How do you cover a surface where greasy and charged groups sit side by side? This site on a RimI-like ribosomal protein S18 acetylase from Bacillales mixes tyrosines, leucines and methionines with arginines, glutamates and exposed backbone. A binder has to bury the oily parts without leaving the polar ones short of partners.

The target sequence: MPSGQVIVRYAEERDRAAILNVLLGAYSQYEAALSHERWTQYKESIAEAVHSPTTKARLAAELDGELVGSVFIYDSAETAYGSPQLEIHNPIIRLLGVLPNARGHGIATELIRASVRLIREWGADTLHLHTSDMMESAVRLYERLGFERAYDKEFHNGAVLVKSYRLKLADTALLNV

The starting design, a 74-residue minibinder with two helices and a short tail: MTEEEKEEILFKQYLKDFDKLFVLWKESRKIKKKIKKSKKGGKKWKKYMKQYRKVKRKKQFVLALIDVLLSRSL

Predicted complex (target, then binder):
């Protein structure tokens, strides 16, 4: 059998536990810094996001048949963030996560590619996301994939600048085969 | 800015955001109890459901901010 095969598909109900594990695993390094009650509440909140009917689509990535990544797609800033005032009425991805032991296999790229293909089917022309760029790797990935800054959608969370990126589907190489 | 300085800023904001999420979670639980004690579809039930939806939107925003702070795992 081929080694390192990446498959992206719709998440199904049977995937909910594995997706929760991916999301919590991606953030587990902060567990020790939080009280038990705060970490328990965070786990409950992530579990709510996994089950939420307001998410437009959820994609799962498999590496050699094992679920190792996921991404959630929302219709708007209102559904993604509870923030209609950002006035984003095109799809937004959130909760893009990859298990640490699956990095280096292009999982995030394939999840984004599948997201772009899916939203094109919905008739959208732009994909949005927000990120904090205190750490360089995520920004390098998004910019390499052709995302550009959406400065008018940025804001501060305390001392942290929350950057906004968008990818125009007409301009992306991600749809090339 | 050094990597250590970036980590410090992120860590401080992360703790603040988790505290906000915890406060909102506690508020949502209190409202949920009021909803359970109220007559479904009644005046008080509708008031509490409106409050609950408002708190849920705030929780969603704070959770999204936490996601942004933790996105470095890609």
């Amino acid at each position: 059998m081929p080694s390192g095969q990446v498959i992206v598909r719709y998440a199904e109900e049977r995937d909910r536990a594995a997706i929760l594990n991916v999301l919590l695993g991606a953030y587990s390094q902060y567990e020790a810094a939080l009280s038990h009650e705060r970490w328990t509440q965070y786990k409950e909140s992530i579990a709510e996001a996994v089950h939420s009917p307001t998410t437009k689509a959820r994609l799962a990535a498999e590496l050699d048949g094992e679920l190792v990544g996921s991404v959630f797609i929302y219709d708007s800033a209102e559904t993604a963030y509870g923030s209609p005032q950002l006035e984003i009425h095109n799809p937004i991805i959130r909760l893009l996560g990859v298990l640490p032991n699956a990095r280096g296999h292009g999982i995030a790229t394939e999840l984004i590619r599948a997201s772009v293909r899916l939203i094109r089917e919905w008739g959208a022309d732009t994909l949005h996301l927000h990120t904090s760029d205190m750490m360089e790797s995520a920004v390098r990935l998004y910019e390499r994939l052709g995302f550009e800054r959406a400065y008018d959608k940025e804001f501060h969370n305390g001392a942290v600048l929350v950057k906004s990126y968008r990818l125009k589907l007409a301009d992306t190489a991600l749809l090339n085969v | 800015m050094t990597e250590e300085e970036k980590e410090e800023i992120l860590f401080k904001q992360y703790l603040k955001d988790f505290d906000k999420l915890f406060v909102l979670w506690k508020e949502s639980r209190k409202i949920k109890k009021k909803i359970k004690k109220s007559k479904k579809g009644g005046k008080k039930w509708k008031k509490y459901m409106k409050q609950y939806r408002k708190v849920k939107r705030k929780k969603q925003f704070v959770l999204a901010l936490i996601d942004v702070l933790l996105s470095r795992s890609l």

All structures and binding effects here are computed predictions, not laboratory measurements. Each trial modifies the incumbent, the best design so far, and its changes carry forward only if they improve on it. Residues belong to the binder unless marked as the target's.

Q: Does E3D/K6R/Q60Y/F61I reduce the binder's predicted affinity?

A: Yes, it reduces it. In the second helix, F61 lies against target Y81, S83 and F155 and makes a backbone hydrogen bond to that tyrosine. I61 touches only target G82. That loss may outweigh the new bonds from R6 and Y60 to target E136 and R94.

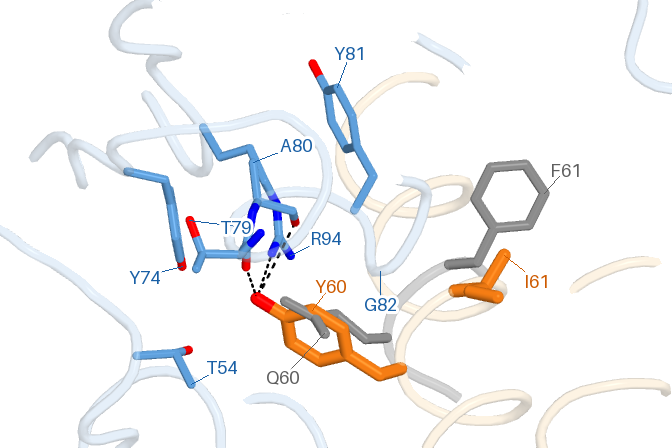
Q60Y/F61I near target Y81, G82 and R94, with old side chains gray, new ones orange and target residues blue. In every panel, a dashed line is a polar contact in that particular model; the discussion ignores those that don't recur across predictions.

Q: Which label fits V68I/L74E: beneficial, detrimental or neutral?

A: Beneficial, by prediction, and this becomes the incumbent. One carbon larger than valine, I68 keeps target H130, T131 and S132 and also reaches target Y81 and V162, suggesting a snugger fit. Residue 74, the tail's tip, moves from target L96 and G97 to target G106 and A108. Either change could be responsible.

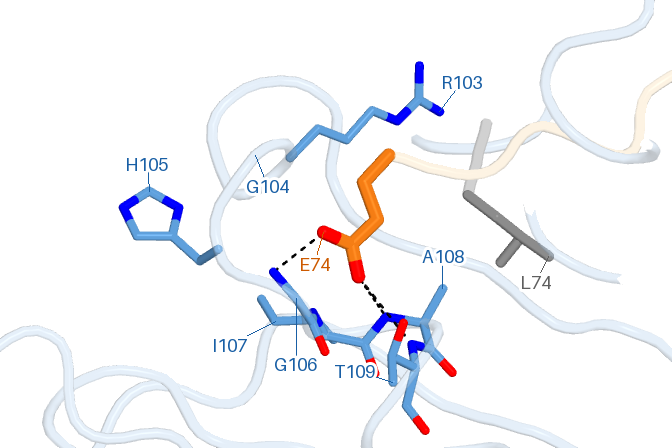
L74E near target G106 and A108, with the old binder laid onto the new pose.

Q: Consider E7W/L21S. Does it raise, lower or preserve binding?

A: It lowers predicted binding. In the first helix, E7 hydrogen-bonds to target Q29 and Y30, whereas tryptophan only rests against the tyrosine. S21 trades leucine's packing on target Q41 for a hydrogen bond.

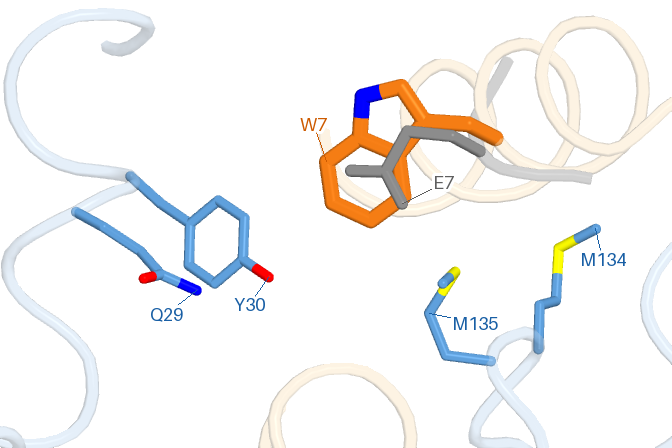
E7W beside target Q29, Y30 and M135.

Q: Does D67A/I68V/L70V/E74L do anything to binding at all?

A: Yes, it greatly weakens it in the model. Besides undoing the accepted changes, it removes D67's salt bridge to target R94 and hydrogen bond to the target L95 backbone. The shorter V70 also loses target Y30. L74 finds hydrophobic partners, apparently without making up the difference.

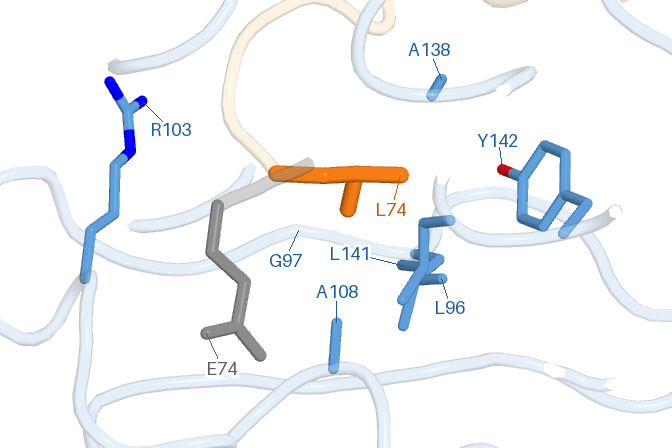
E74L among target L96, A138 and Y142.

Q: Where does E7D/R72E belong: stronger binder, weaker binder or no change?

A: Weaker binder, as modelled. E72 gains a salt bridge to target R103, but D7 loses the hydrogen bonds to target Q29 and Y30. Aspartate keeps glutamate's charge and may simply lack its reach.

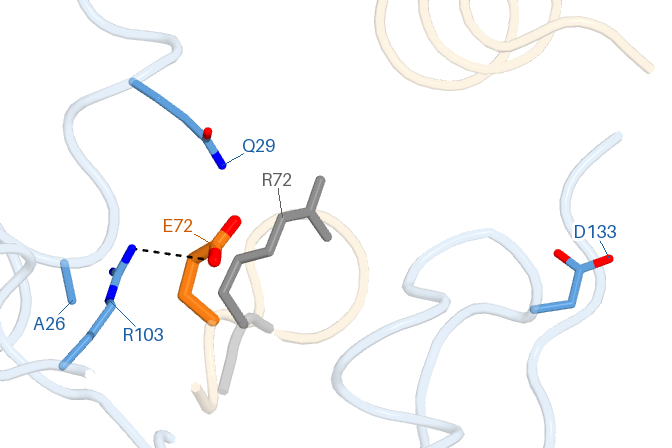
R72E near target Q29 and R103.

Q: Does L10D/L15Q/F22H/L65Y reduce affinity?

A: Yes, predicted affinity falls sharply. D10 loses target V160 and sets a charge against the oily target M134, plausibly at a cost. H22 gives up target E37 while hydrogen-bonding to target Q41. Q15 has no lasting contact, and Y65 keeps leucine's partners.

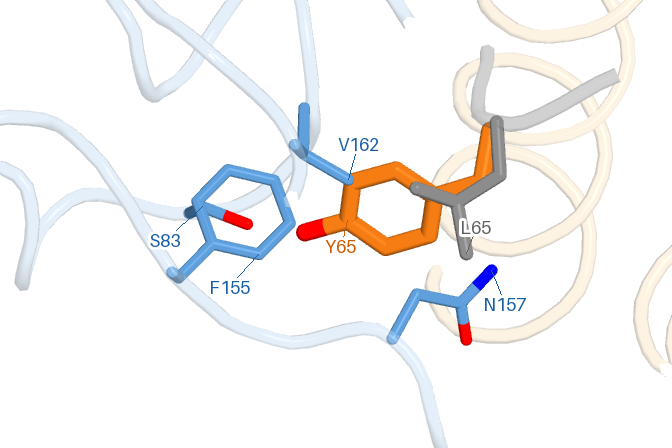
L65Y beside target F155 and N157.

Q: Is K20E/D67L beneficial, detrimental or neutral?

A: Detrimental, the model says. L67 adds packing against target Y42 but cannot replace the salt bridge to target R94. Since K20 only grazes the target, the lost charge pair is the likelier cause.

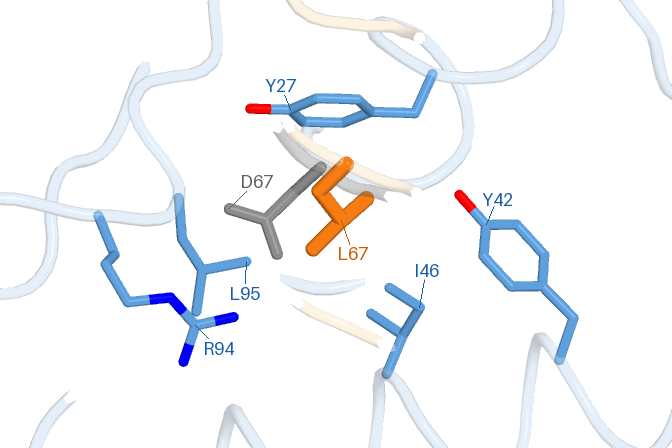
D67L among target Y27, Y42, R94 and L95.

Q: Consider F11L/L63I/L70W/E74W. Does binding rise, fall or hold?

A: It is predicted to fall. L11 loses target A33, and I63, branching closer to the backbone than leucine, loses target Y42 and I46. W70 finds no new partners, while W74 reaches target L96, L141 and Y142. Extra tail packing seems not to offset the losses along the helices.

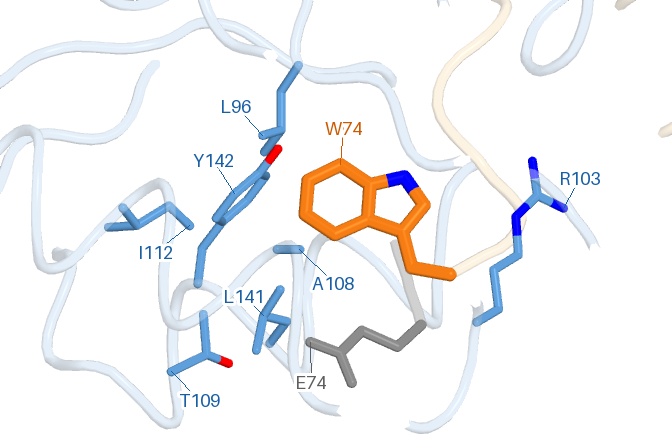
E74W among target L96, A108, L141 and Y142.

Q: Does L15F/I66Y affect binding at all?

A: Yes, computed binding is much weaker. F15 gains target L34 and Y66 keeps target Y42, while L63 loses that tyrosine and K6 and E7 lose hydrogen bonds. The larger rings may shift the helices, though the contacts hardly explain so large a drop.

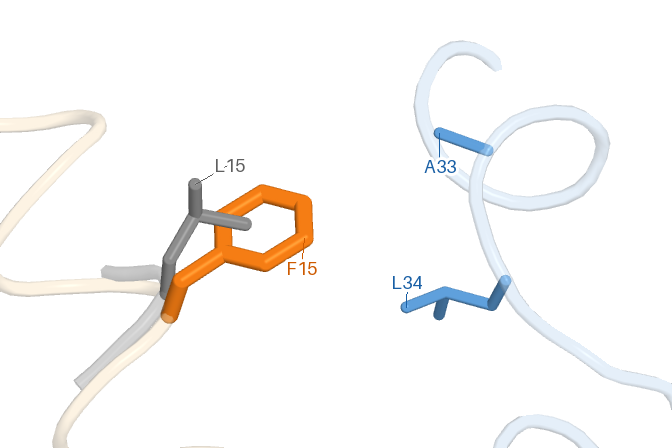
L15F beside target A33 and L34.

Q: Which bin takes E7A/I9K/L21K/R72K: stronger, weaker or unchanged?

A: Weaker, by a wide predicted margin. Alanine cannot make E7's hydrogen bonds, and K21 loses leucine's packing on target Q41. Each new lysine residue forms a hydrogen bond, but drawing charges out of water at formerly hydrophobic positions 9 and 21 may be expensive.

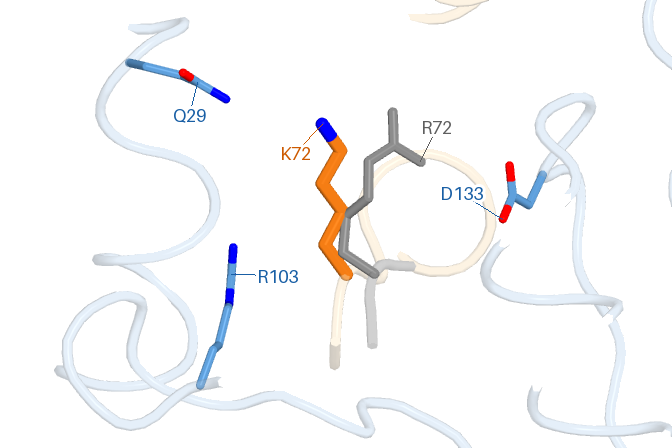
R72K near target Q29, R103 and D133.

Q: Does E3L/L65I reduce affinity for the target?

A: Yes, it is expected to. L3 loses glutamate's contact with target M135. I65 still meets target F155 and N157, but Q13's hydrogen bond to that asparagine disappears, perhaps reflecting a small shift in fit.

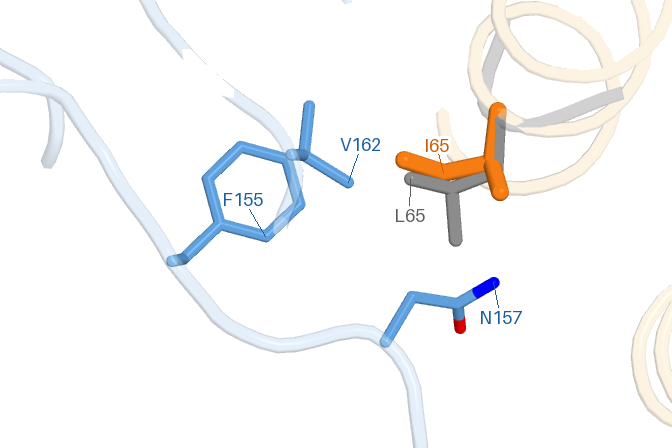
L65I beside target F155, N157 and V162.

Q: Which label suits Q13L/W25F/A64F/S73P: beneficial, detrimental or neutral?

A: Neutral in the prediction, so the incumbent stays. F64 extends to target H130 and F155, and P73 settles against target L96 and A138. L13, however, cannot hydrogen-bond to target N157, so gains and losses may cancel.

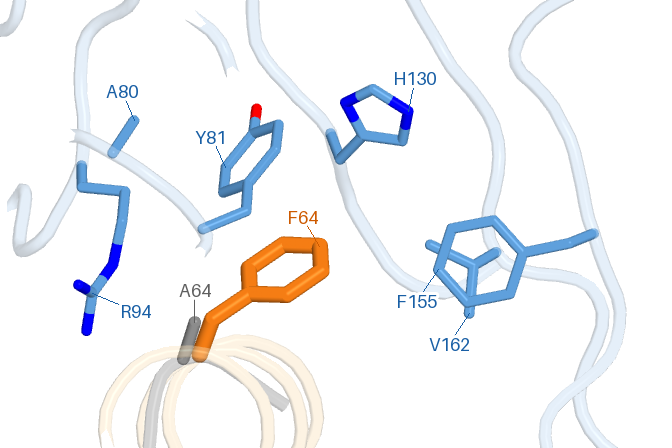
A64F among target Y81, R94, H130 and F155.

Q: Consider Q13N/F18L/F22Q/I68D. Does it raise, lower or preserve binding?

A: It lowers modelled binding steeply. D68 hydrogen-bonds to target T131 and S132 but loses target Y81, H130 and V162. Those bonds probably cannot repay the burial of a carboxylate. Q22 also gives up the ring's packing along target E37, R38 and Q41, so the blame may be shared.

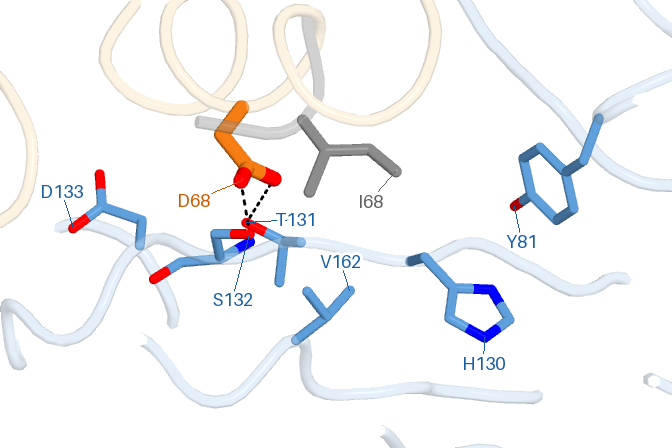
I68D near target H130, T131, S132 and V162.

Q: Does F18M/A64F/S71L/S73P do anything to binding?

A: Yes, it strengthens predicted binding and becomes the incumbent. F64 keeps target Y81 and R94 and adds target H130 and F155, a largely aromatic setting that suits a ring. P73 rests on target A138 and L141, which serine only brushes. M18 retains target L34 and Y42, and L71 makes only glancing contact. A64F/S73P also appears in the neutral trial with Q13L/W25F, so the accompanying changes matter, and keeping Q13's hydrogen bond may help.

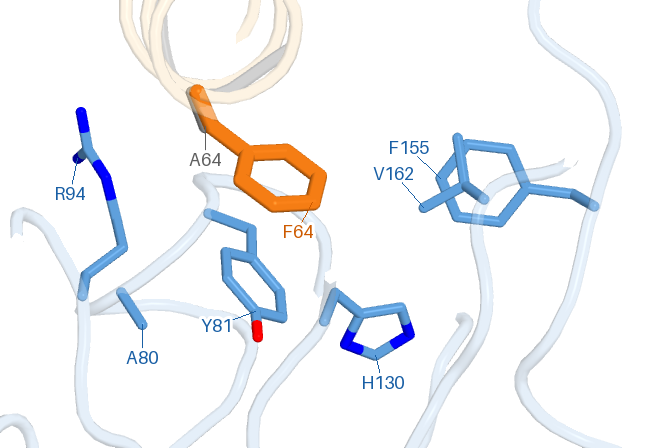
A64F with target Y81, H130, F155 and V162 around it.

Q: Where does K6G/Y14F sort: stronger binder, weaker binder or no change?

A: No real change is predicted, and the incumbent stays. G6 gives up a salt bridge to target E136, but E3's unfavorable approach to that same acid also vanishes. F14 keeps target Y30 and L34 and adds target Y27, suggesting that the hydroxyl is dispensable.

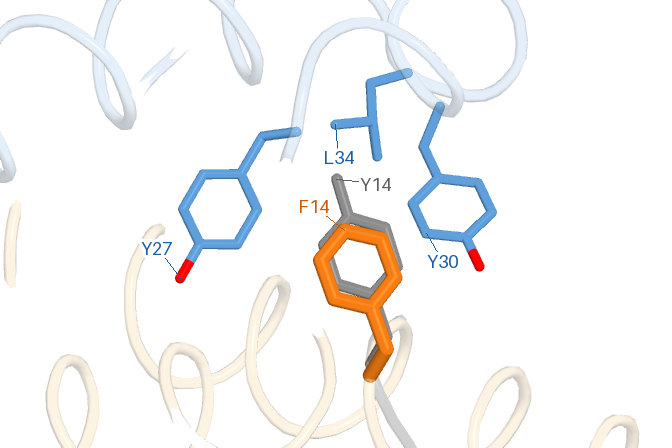
Y14F beside target Y27, Y30 and L34.

Q: Does R57M/E74D reduce affinity?

A: No, predicted affinity stays about level, and neither change is kept. M57 holds target G82 and adds target P84, while the shorter D74 loosens its contact with target L141. Both look like minor adjustments at the interface's edge.

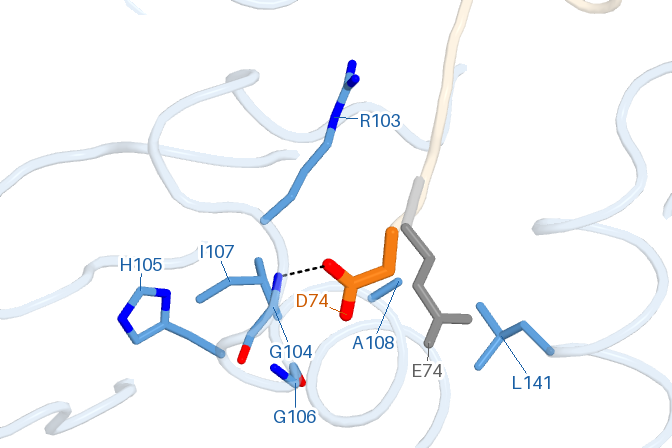
E74D near target R103, A108 and L141.

The best design overall carries F18M/A64F/V68I/S71L/S73P/L74E. It has a confidently modelled interface and is predicted to bind far better than the start.

Its sequence: MTEEEKEEILFKQYLKDMDKLFVLWKESRKIKKKIKKSKKGGKKWKKYMKQYRKVKRKKQFVLFLIDILLLRPE

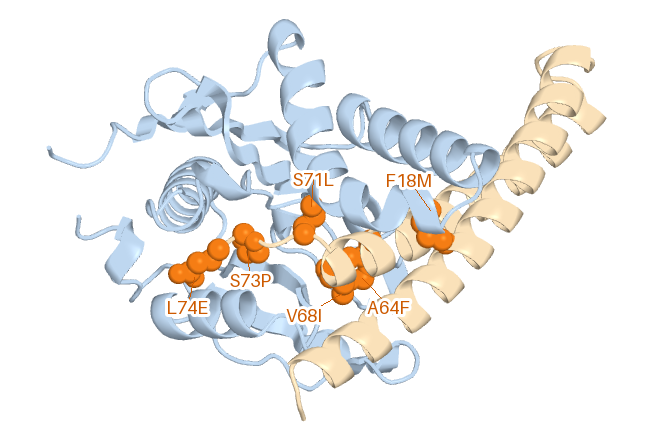
The final complex, with the target pale blue, the binder pale orange and side chains that differ from the start as orange spheres.

So what does this target want? Because the changes come in groups, single-position lessons are inferences. The predictions favor a second helix with an acid at 67 facing target R94, surrounded by hydrophobic side chains: rings at 61 and 64 near target Y81 and F155, leucines at 63, 65 and 70, and isoleucines at 66 and 68. In the tail, they accommodate proline at 73 and either acid at 74.

Along the first helix, they favor nonpolar packing at 9, 10, 18, 21 and 22, glutamate at 7, and a hydrogen-bonding Q13 for target N157. They argue against removing the acid at 67, putting charges at packing positions such as 10, 21 and 68, or adding rings at 15 and 66 together.